Substitutions in a helical minibinder against a bdelloid MD-2-related lipid-recognition protein

The target, an MD-2-related lipid-recognition domain-containing protein from Bdelloidea, had this sequence: MLSIQSIVLFLFISSTAVQGQYKFSNCGSNPNQHHIQLKGLLITPHPITVPGFASFKLDVDVSQDIVHPLETKFDLKATAFLVTLPIKCENGVGSCTYHDWCVACSTCSCPVFGGKQIMEIPMNLTASIPIGSKATVTAEINFRSATGQTGCVKITNIDVRK

The starting design, a minibinder of 65 residues, had this one: QSPLEMILEELQQQARDARYLIAYVQGELRKDPGDKQNQKYLAHFQRVLKMIEEQIAEVKAMLAQ

Computed backbone of the complex, before any changes:
């Protein structure tokens, strides 16, 4: 039989599993060799409210001018109750792959030149995203240029709420 | 609102979230019934829902006194 103190402790333990700020890293087997290197990240707003818009501003160092088209693959996953589920691509939202992100994203800064810059990725998040009232989201974004230039960015602990 | 009523509201939201995820995974299994990973997720969410429902019943009993 659970006491009130046991119920309160269980709820607080579950709630603390969702605390924290989002984090980012460069990913893949050789992360330091990518042509696009993530140095900073700003997600606006955070927490992200669904439905709504979010902006991912990636502060990057780019070693050379990127040769377009720039293939961009989004891999999004949501975690709730200790289970991680993929967020499938539906109607341009979720784990979508774009042959050329610069064509698919009319508001993005393109072409991508060598040097330090902000790559802004806008996201229109619809109520059809398969989460309950809240989830922790992990995003992995893989870039590949026409000549094989690469980037891999991984973002964890994204707080999403409906 | 009392602390017990606040706990009850949070548990009820957790139960709604678990039911949503059960329905979502059941929909995926109708498309692909042999997906072993989704079978495991469904069983997991069902266990979670049962636990939350037991906790809701306890809190409701405390509030009725």
């Amino acid at each position: 039989m659970l006491s009130i103190q046991s119920i309160v402790l269980f709820l607080f333990i579950s709630s603390t599993a969702v605390q924290g700020q989002y984090k980012f890293s460069n990913c893949g087997s050789n992360p330091n060799q990518h042509h696009i290197q993530l140095k900073g990240l700003l997600i606006t707003p955070h927490p992200i409210t669904v439905p709504g818009f979010a902006s991912f501003k990636l502060d990057v160092d780019v070693s050379q001018d990127i040769v377009h088209p720039l293939e961009t693959k989004f891999d999004l996953k949501a975690t709730a109750f200790l289970v991680t589920l993929p967020i499938k691509c539906e109607n341009g939202v979720g784990s979508c792959t774009y042959h050329d992100w610069c064509v698919a994203c009319s508001t993005c800064s393109c072409p991508v030149f060598g040097g330090k810059q902000i790559m802004e990725i806008p996201m229109n998040l619809t109520a059809s995203i398969p989460i309950g009232s809240k989830a922790t989201v992990t995003a992995e974004i893989n870039f590949r240029s026409a000549t094989g230039q690469t980037g891999c960015v991984k973002i964890t602990n994204i707080d999403v709420r409906k | 609102q009392s602390p017990l009523e606040m706990i009850l509201e949070e548990l009820q939201q957790q139960a709604r979230d678990a039911r949503y995820l059960i329905a979502y995974v059941q929909g995926e299994l109708r498309k692909d019934p042999g997906d072993k990973q989704n079978q495991k997720y469904l069983a997991h969410f069902q266990r979670v829902l049962k636990m939350i429902e037991e906790q809701i019943a306890e809190v409701k009993a405390m509030l009725a006194q």

The site centred on the target's Phe81, a loop residue, with Val83 and Leu85 on the adjoining strand and a second loop running from Ile129 to Ser133. The binder's first helix lay against Phe81 and that second loop, while its second helix met Phe81 and the strand. The starting design also touched the target's Lys88 and its N-terminal segment.

All structures and binding effects described here were computed, and none was measured. Each round made one substitution in the current lead, meaning the best design so far, and was judged against it.

Round 1. For methionine in place of the binder's Glu58, the prediction was that binding stayed flat. The glutamate, on the second helix, had rested against the target's Leu2 and hydrogen-bonded to its backbone. The methionine side chain could not make that bond and found no lasting contact, so the original interaction probably contributed little. The starting design remained the current lead.

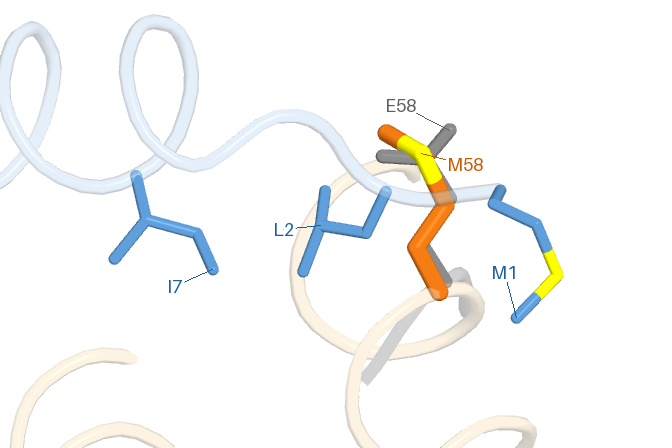
Methionine in place of Glu58 near the target's Met1, Leu2 and Ile7, with the old side chain gray, the new one orange and target residues blue. In every panel, a dashed line is a polar contact in that particular model; only those that persist from model to model count as bonds in the text.

Round 2. Here valine in place of Glu28, on the binder's first helix, kept predicted binding steady. The glutamate had formed a salt bridge with the target's Lys88, whereas the uncharged valine had no regular partner. Salt bridges exposed to water often yield little net gain, which may be why this one was dispensable. The valine was not carried forward.

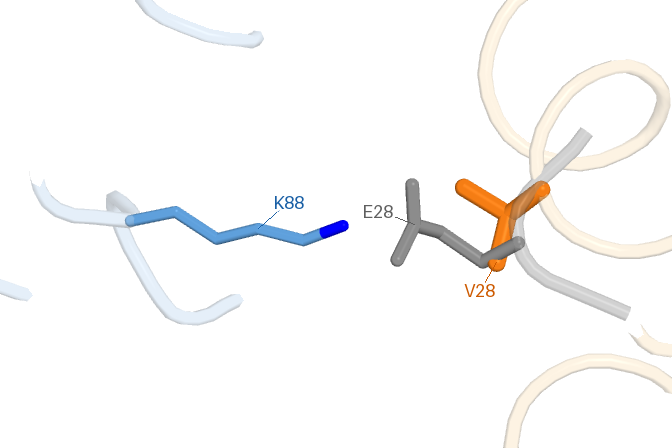
Valine in place of Glu28, with the target's Lys88.

Round 3. In the calculations, asparagine in place of Tyr41 appeared to boost binding greatly. From the binder's second helix, the tyrosine had lain against the target's Val83 and Leu85 and hydrogen-bonded to the backbone of Thr84. Asparagine kept only the Val83 contact, so the gain was not explained by any new interaction at this position. Possibly the bulky ring had hindered the helix from settling against the strand. This design became the current lead.

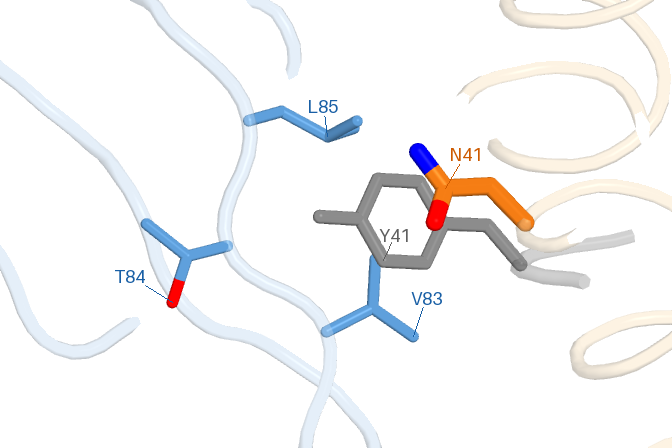
Asparagine in place of Tyr41, with the target's Val83, Thr84 and Leu85.

Round 4. With asparagine in place of Gln55, the binder was expected to hold the target about equally well. This second-helix position had touched the target's Gln5, and the shorter amide touched Phe10 instead. Trading partners so freely suggested a loose association with the target's N-terminal segment. The current lead kept Gln55.

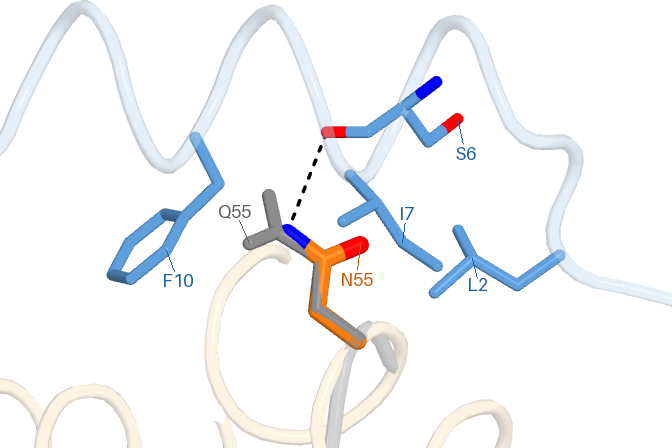
Asparagine in place of Gln55, with the old binder overlaid on the new pose and the target's Leu2, Ser6, Ile7 and Phe10 drawn.

Round 5. The call for aspartate in place of Glu58 was no real change in predicted binding. In the current lead, the glutamate only grazed the target's Ser3. Aspartate carried the same charge on a shorter side chain and made no persistent contact, but there had been little to lose. Glu58 stayed.

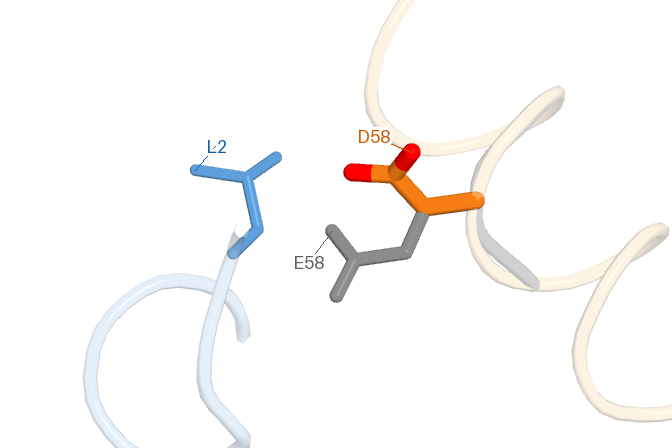
Aspartate in place of Glu58 near the target's Leu2, with the old binder overlaid on the new pose.

Round 6. Here methionine in place of Asn41 lowered predicted binding sharply. Asparagine had touched the target's Val83, and methionine reached both Val83 and Leu85, as the original tyrosine had. A hydrophobic side chain beside two hydrophobic residues might have seemed a natural match, yet both of these larger residues fared far worse than asparagine. That pointed to size, or perhaps polarity, mattering more than added contact. Asn41 was retained.

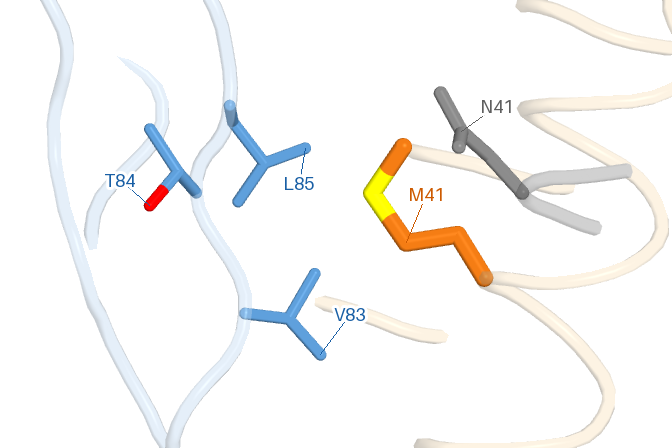
Methionine in place of Asn41, with the target's Val83, Thr84 and Leu85.

Round 7. According to the modelling, aspartate in place of Met62 appeared to be neutral for binding. Near the end of the binder's second helix, the methionine had leaned on the target's Leu2. The short, charged aspartate gave up that hydrophobic contact and gained no other, a further sign that the target's N-terminus offered little grip. The current lead was unchanged.

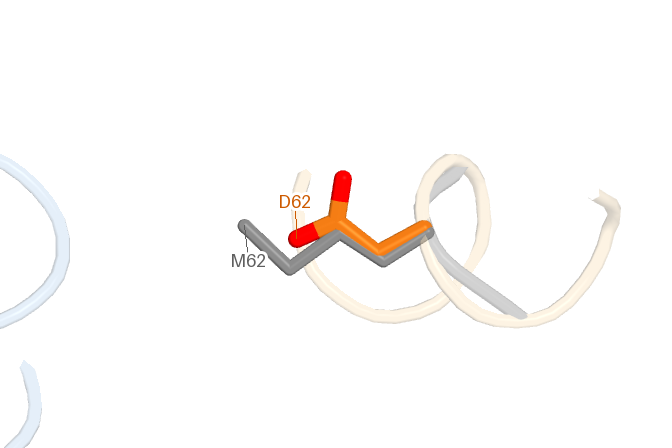
Aspartate in place of Met62, with the old binder overlaid on the new pose and no target residue near enough to draw.

Round 8. Given leucine in place of Val48, the binder was predicted to bind the target worse. Either side chain reached the target's Phe81 from the second helix, but with leucine other interactions disappeared. The binder's Ala18 lost touch with Phe81, its Phe45 lost Leu85, and its Glu10 lost a salt bridge to the target's Lys134. The extra bulk probably shifted the binder in a spot that valine already filled. Val48 was kept.

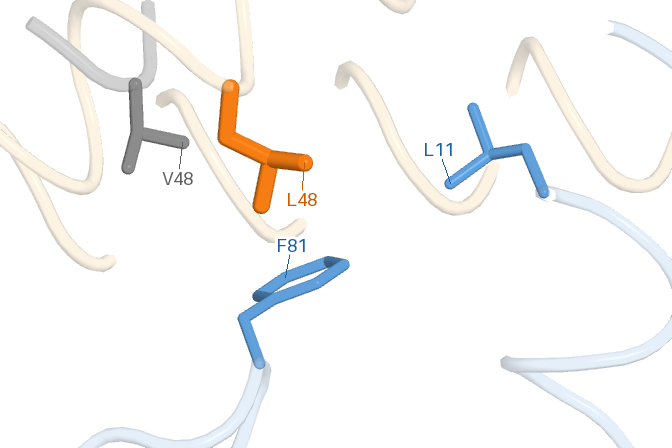
Leucine in place of Val48, with the target's Leu11 and Phe81.

Round 9. For asparagine in place of Leu21, the verdict was that predicted binding fell steeply. The leucine, on the binder's first helix, had nestled against the target's Phe81. The variant could not be placed on the target with confidence, so its contacts were unknown. A likely reading was that a polar amide could not replace the hydrophobic surface that leucine offered the aromatic ring. The current lead kept Leu21.

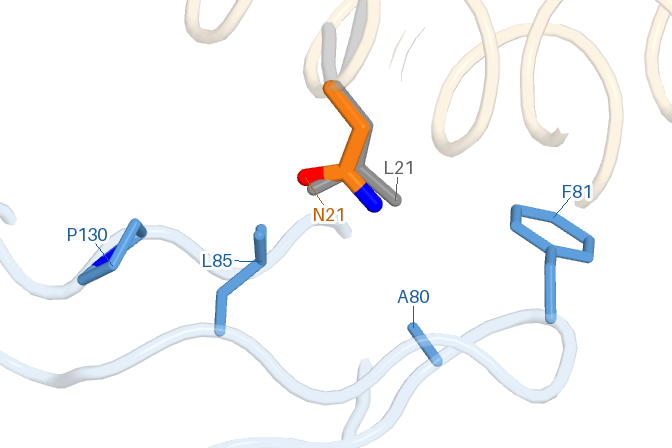
Asparagine in place of Leu21, with the variant overlaid on the earlier design's pose and the target's Ala80, Phe81, Leu85 and Pro130 drawn.

Round 10. Here histidine in place of Leu21 greatly weakened predicted binding. Again no reliable arrangement of the complex emerged to compare with leucine's contact with the target's Phe81. Histidine can stack with aromatic rings, but it is flat and has nitrogens that need hydrogen-bond partners. Together with round 9, this suggested that the position needed a nonpolar side chain, although shape may also have mattered. Leu21 stayed.

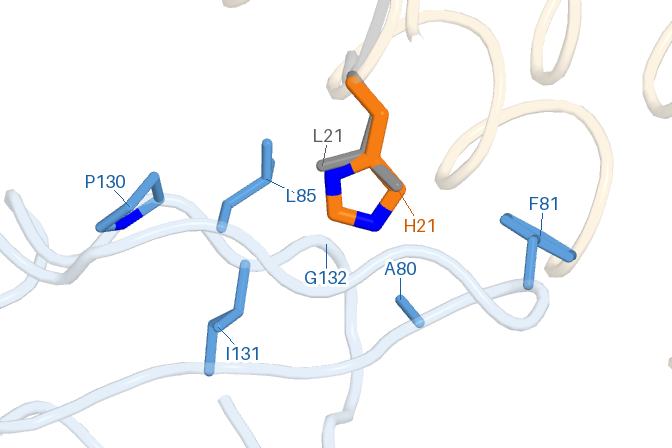
Histidine in place of Leu21, with the variant overlaid on the earlier design's pose among the target's Ala80, Phe81, Leu85 and Pro130 to Gly132.

Round 11. As computed, alanine in place of Val59 seemed to leave binding about where it was. Neither residue, late in the binder's second helix, kept up any contact with the target. Trimming the side chain therefore removed nothing evident from the interface, and the substitution was not adopted.

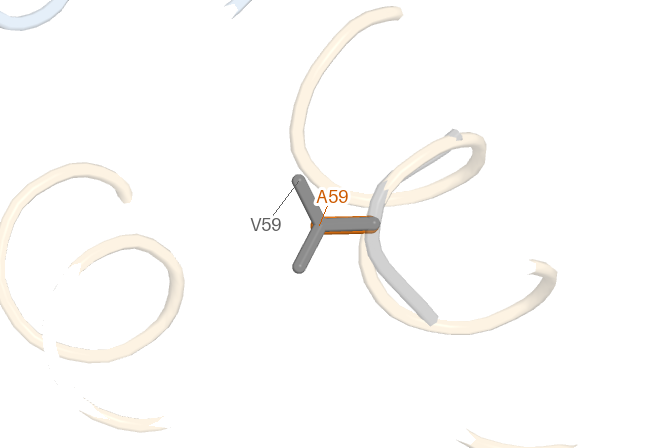
Alanine in place of Val59, with the old binder overlaid on the new pose and no target residue within drawing range.

Round 12. With alanine in place of Glu58, the binder was expected to bind about as well as before. The glutamate's faint brush with the target's Ser3 vanished, and alanine made no regular contact. Methionine, aspartate and alanine had now all been tolerated here, implying that neither charge nor length mattered much. The current lead stood.

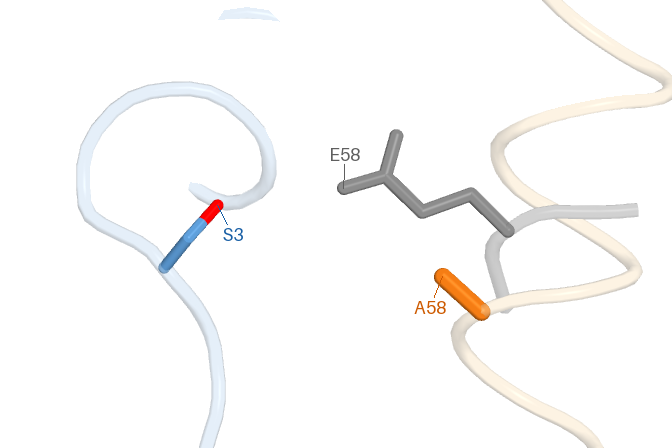
Alanine in place of Glu58, with the target's Ser3.

Round 13. The call for phenylalanine in place of Tyr20 was that predicted binding held level. From the binder's first helix, both rings lay against the target's Pro130, Ile131 and Gly132. Proline and glycine present surfaces that suit a flat aromatic ring, and the tyrosine hydroxyl apparently added little. Tyr20 remained in the current lead.

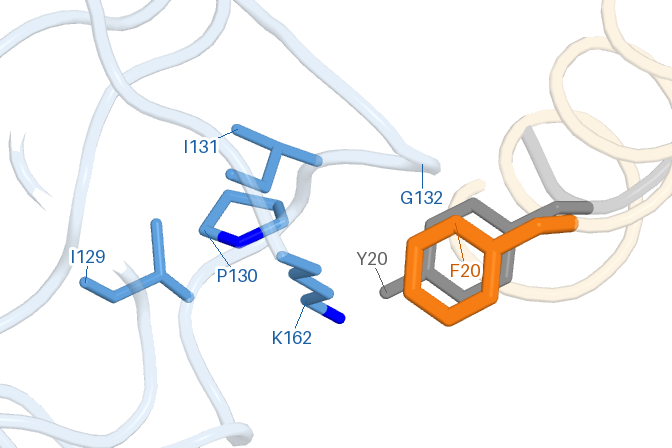
Phenylalanine in place of Tyr20, with the target's Ile129 to Gly132 and Lys162.

Round 14. Here phenylalanine in place of His44 reduced predicted binding. The histidine, on the binder's second helix, had touched the target's Val83 and hydrogen-bonded to the backbone of Phe81. Phenylalanine preserved the Val83 contact, but its ring had no polar atom to make the bond. That loss was the likeliest cause, though the somewhat larger ring may have contributed. His44 was retained.

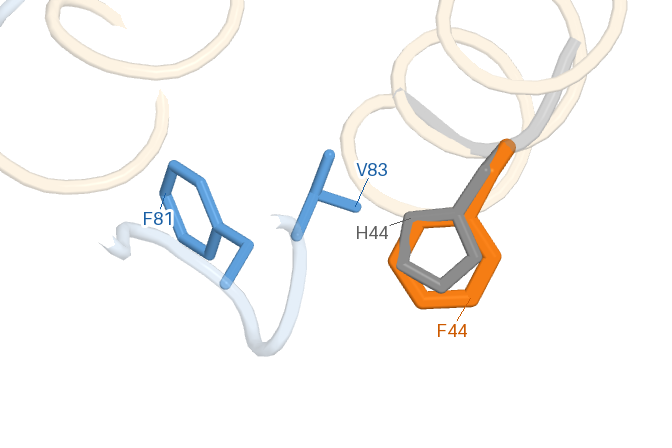
Phenylalanine in place of His44, with the old binder overlaid on the new pose and the target's Phe81 and Val83 drawn.

Round 15. In the calculations, glutamine in place of Asn41 appeared to compromise binding severely. Whereas asparagine had sat against the target's Val83, the glutamine variant yielded no trustworthy pose. Glutamine carries the same amide on a chain one carbon longer, so polarity alone could not account for asparagine's advantage. A need for a short side chain was consistent with tyrosine, methionine and glutamine alike. Asn41 stayed.

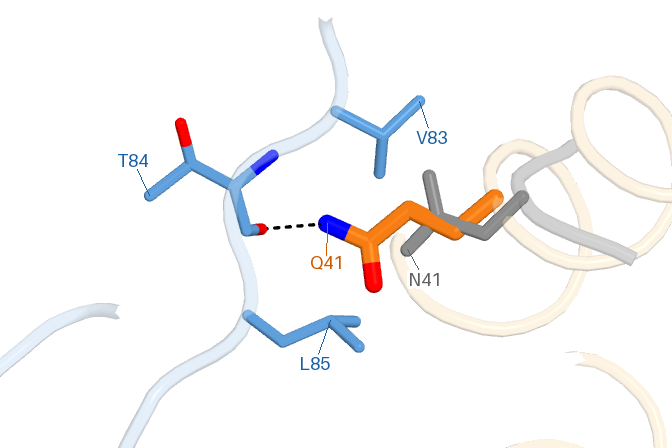
Glutamine in place of Asn41, with the target's Val83, Thr84 and Leu85.

Round 16. Given tryptophan in place of Tyr20, the binder was predicted to bind the target about equally well. The larger ring covered the same target residues, Pro130, Ile131 and Gly132, although the binder's Gln13 lost its contact with the target's Ser133. This loop seemed to accommodate aromatic rings of different sizes without rewarding extra bulk. The tryptophan was not carried forward.

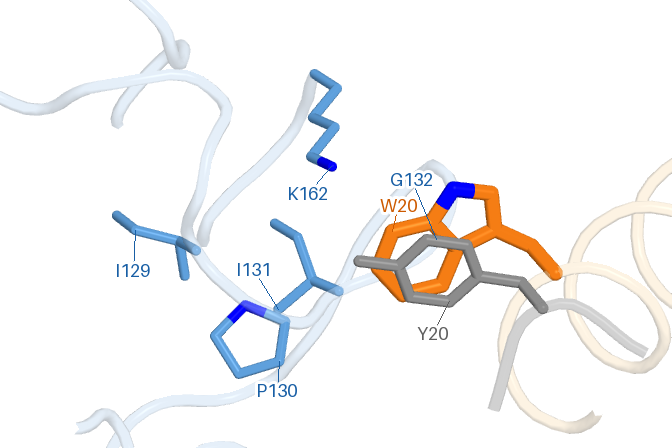
Tryptophan in place of Tyr20, with the target's Ile129 to Gly132 and Lys162.

Round 17. For methionine in place of Leu4, the forecast was essentially unchanged binding. The position lay near the start of the binder's first helix, and neither side chain engaged the target consistently. One hydrophobic residue had replaced another of similar size away from the site, and the current lead kept Leu4.

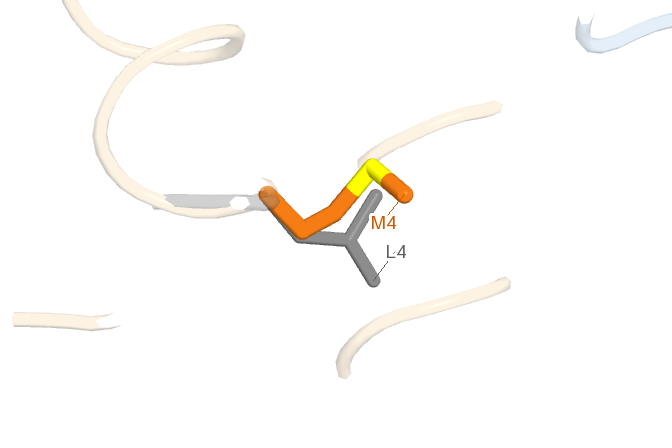
Methionine in place of Leu4, with the old binder overlaid on the new pose and no target residue close enough to show.

Round 18. Here leucine in place of Phe45 raised predicted binding. On the binder's second helix, the phenylalanine had touched the target's Phe81, Val83 and Leu85, and leucine kept Phe81 and Val83. Elsewhere, the binder's Ile52 lost contact with Phe81, and its Lys31 came close to the target's Lys88, a pairing of like charges. These changes did not themselves explain the gain, but the smaller, still hydrophobic leucine may have fitted the strand more easily. This design became the current lead.

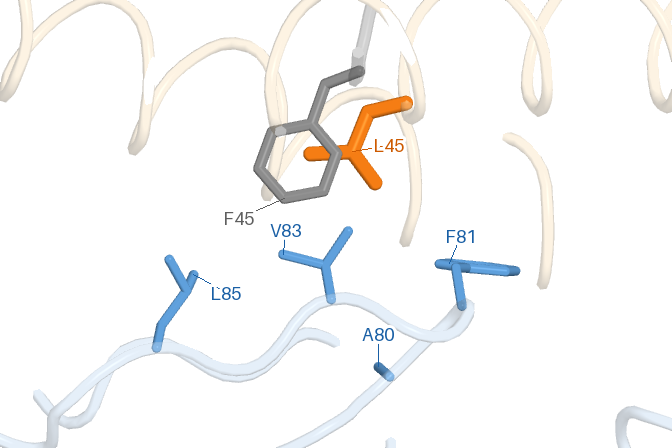
Leucine in place of Phe45, with the target's Ala80, Phe81, Val83 and Leu85.

The best design overall carried asparagine in place of Tyr41 and leucine in place of Phe45. It was predicted to bind far better than the starting design, and its interface was modelled with confidence. Its sequence was: QSPLEMILEELQQQARDARYLIAYVQGELRKDPGDKQNQKNLAHLQRVLKMIEEQIAEVKAMLAQ

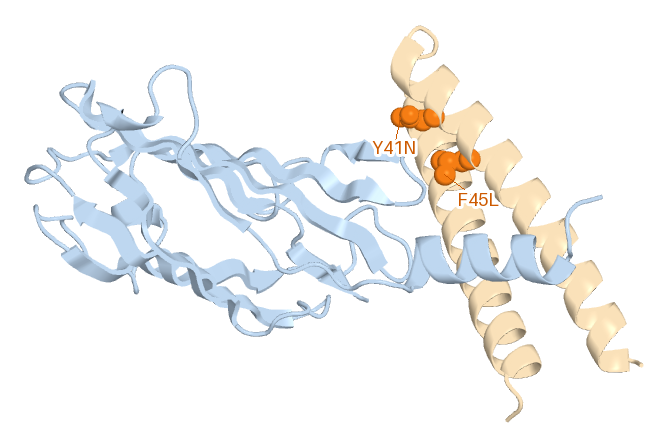
The whole final complex, with the target pale blue, the binder pale orange and the side chains that differ from the start as orange spheres.

The predictions favoured a binder that enclosed the target's Phe81 in closely fitting, largely nonpolar side chains. In the final model, the binder's Ala18, Leu21, Leu45 and Val48 surrounded that ring, along with Gln14 and Asp17. Position 21 did far better with leucine than with polar asparagine or histidine, and position 48 preferred valine to the larger leucine. Along the target's Val83 strand, the predictions favoured modest size, with short asparagine at binder position 41 and leucine at 45. At 44 they favoured histidine, which could hydrogen-bond to the Phe81 backbone.

On the target's Pro130 to Gly132 loop, all the aromatic residues tried at binder position 20 served about equally. The final model also showed the binder's Asp17 hydrogen-bonding to Ser133, Glu10 pairing with Lys134, and Tyr24 and Val25 resting on Leu85, though these positions were never varied. The substitutions at binder positions 4, 28, 55, 58, 59 and 62 made little computed difference. What the predictions argued against was long or bulky side chains at 41, extra bulk at 45 and 48, polar residues at 21, and giving up the backbone hydrogen bond at 44.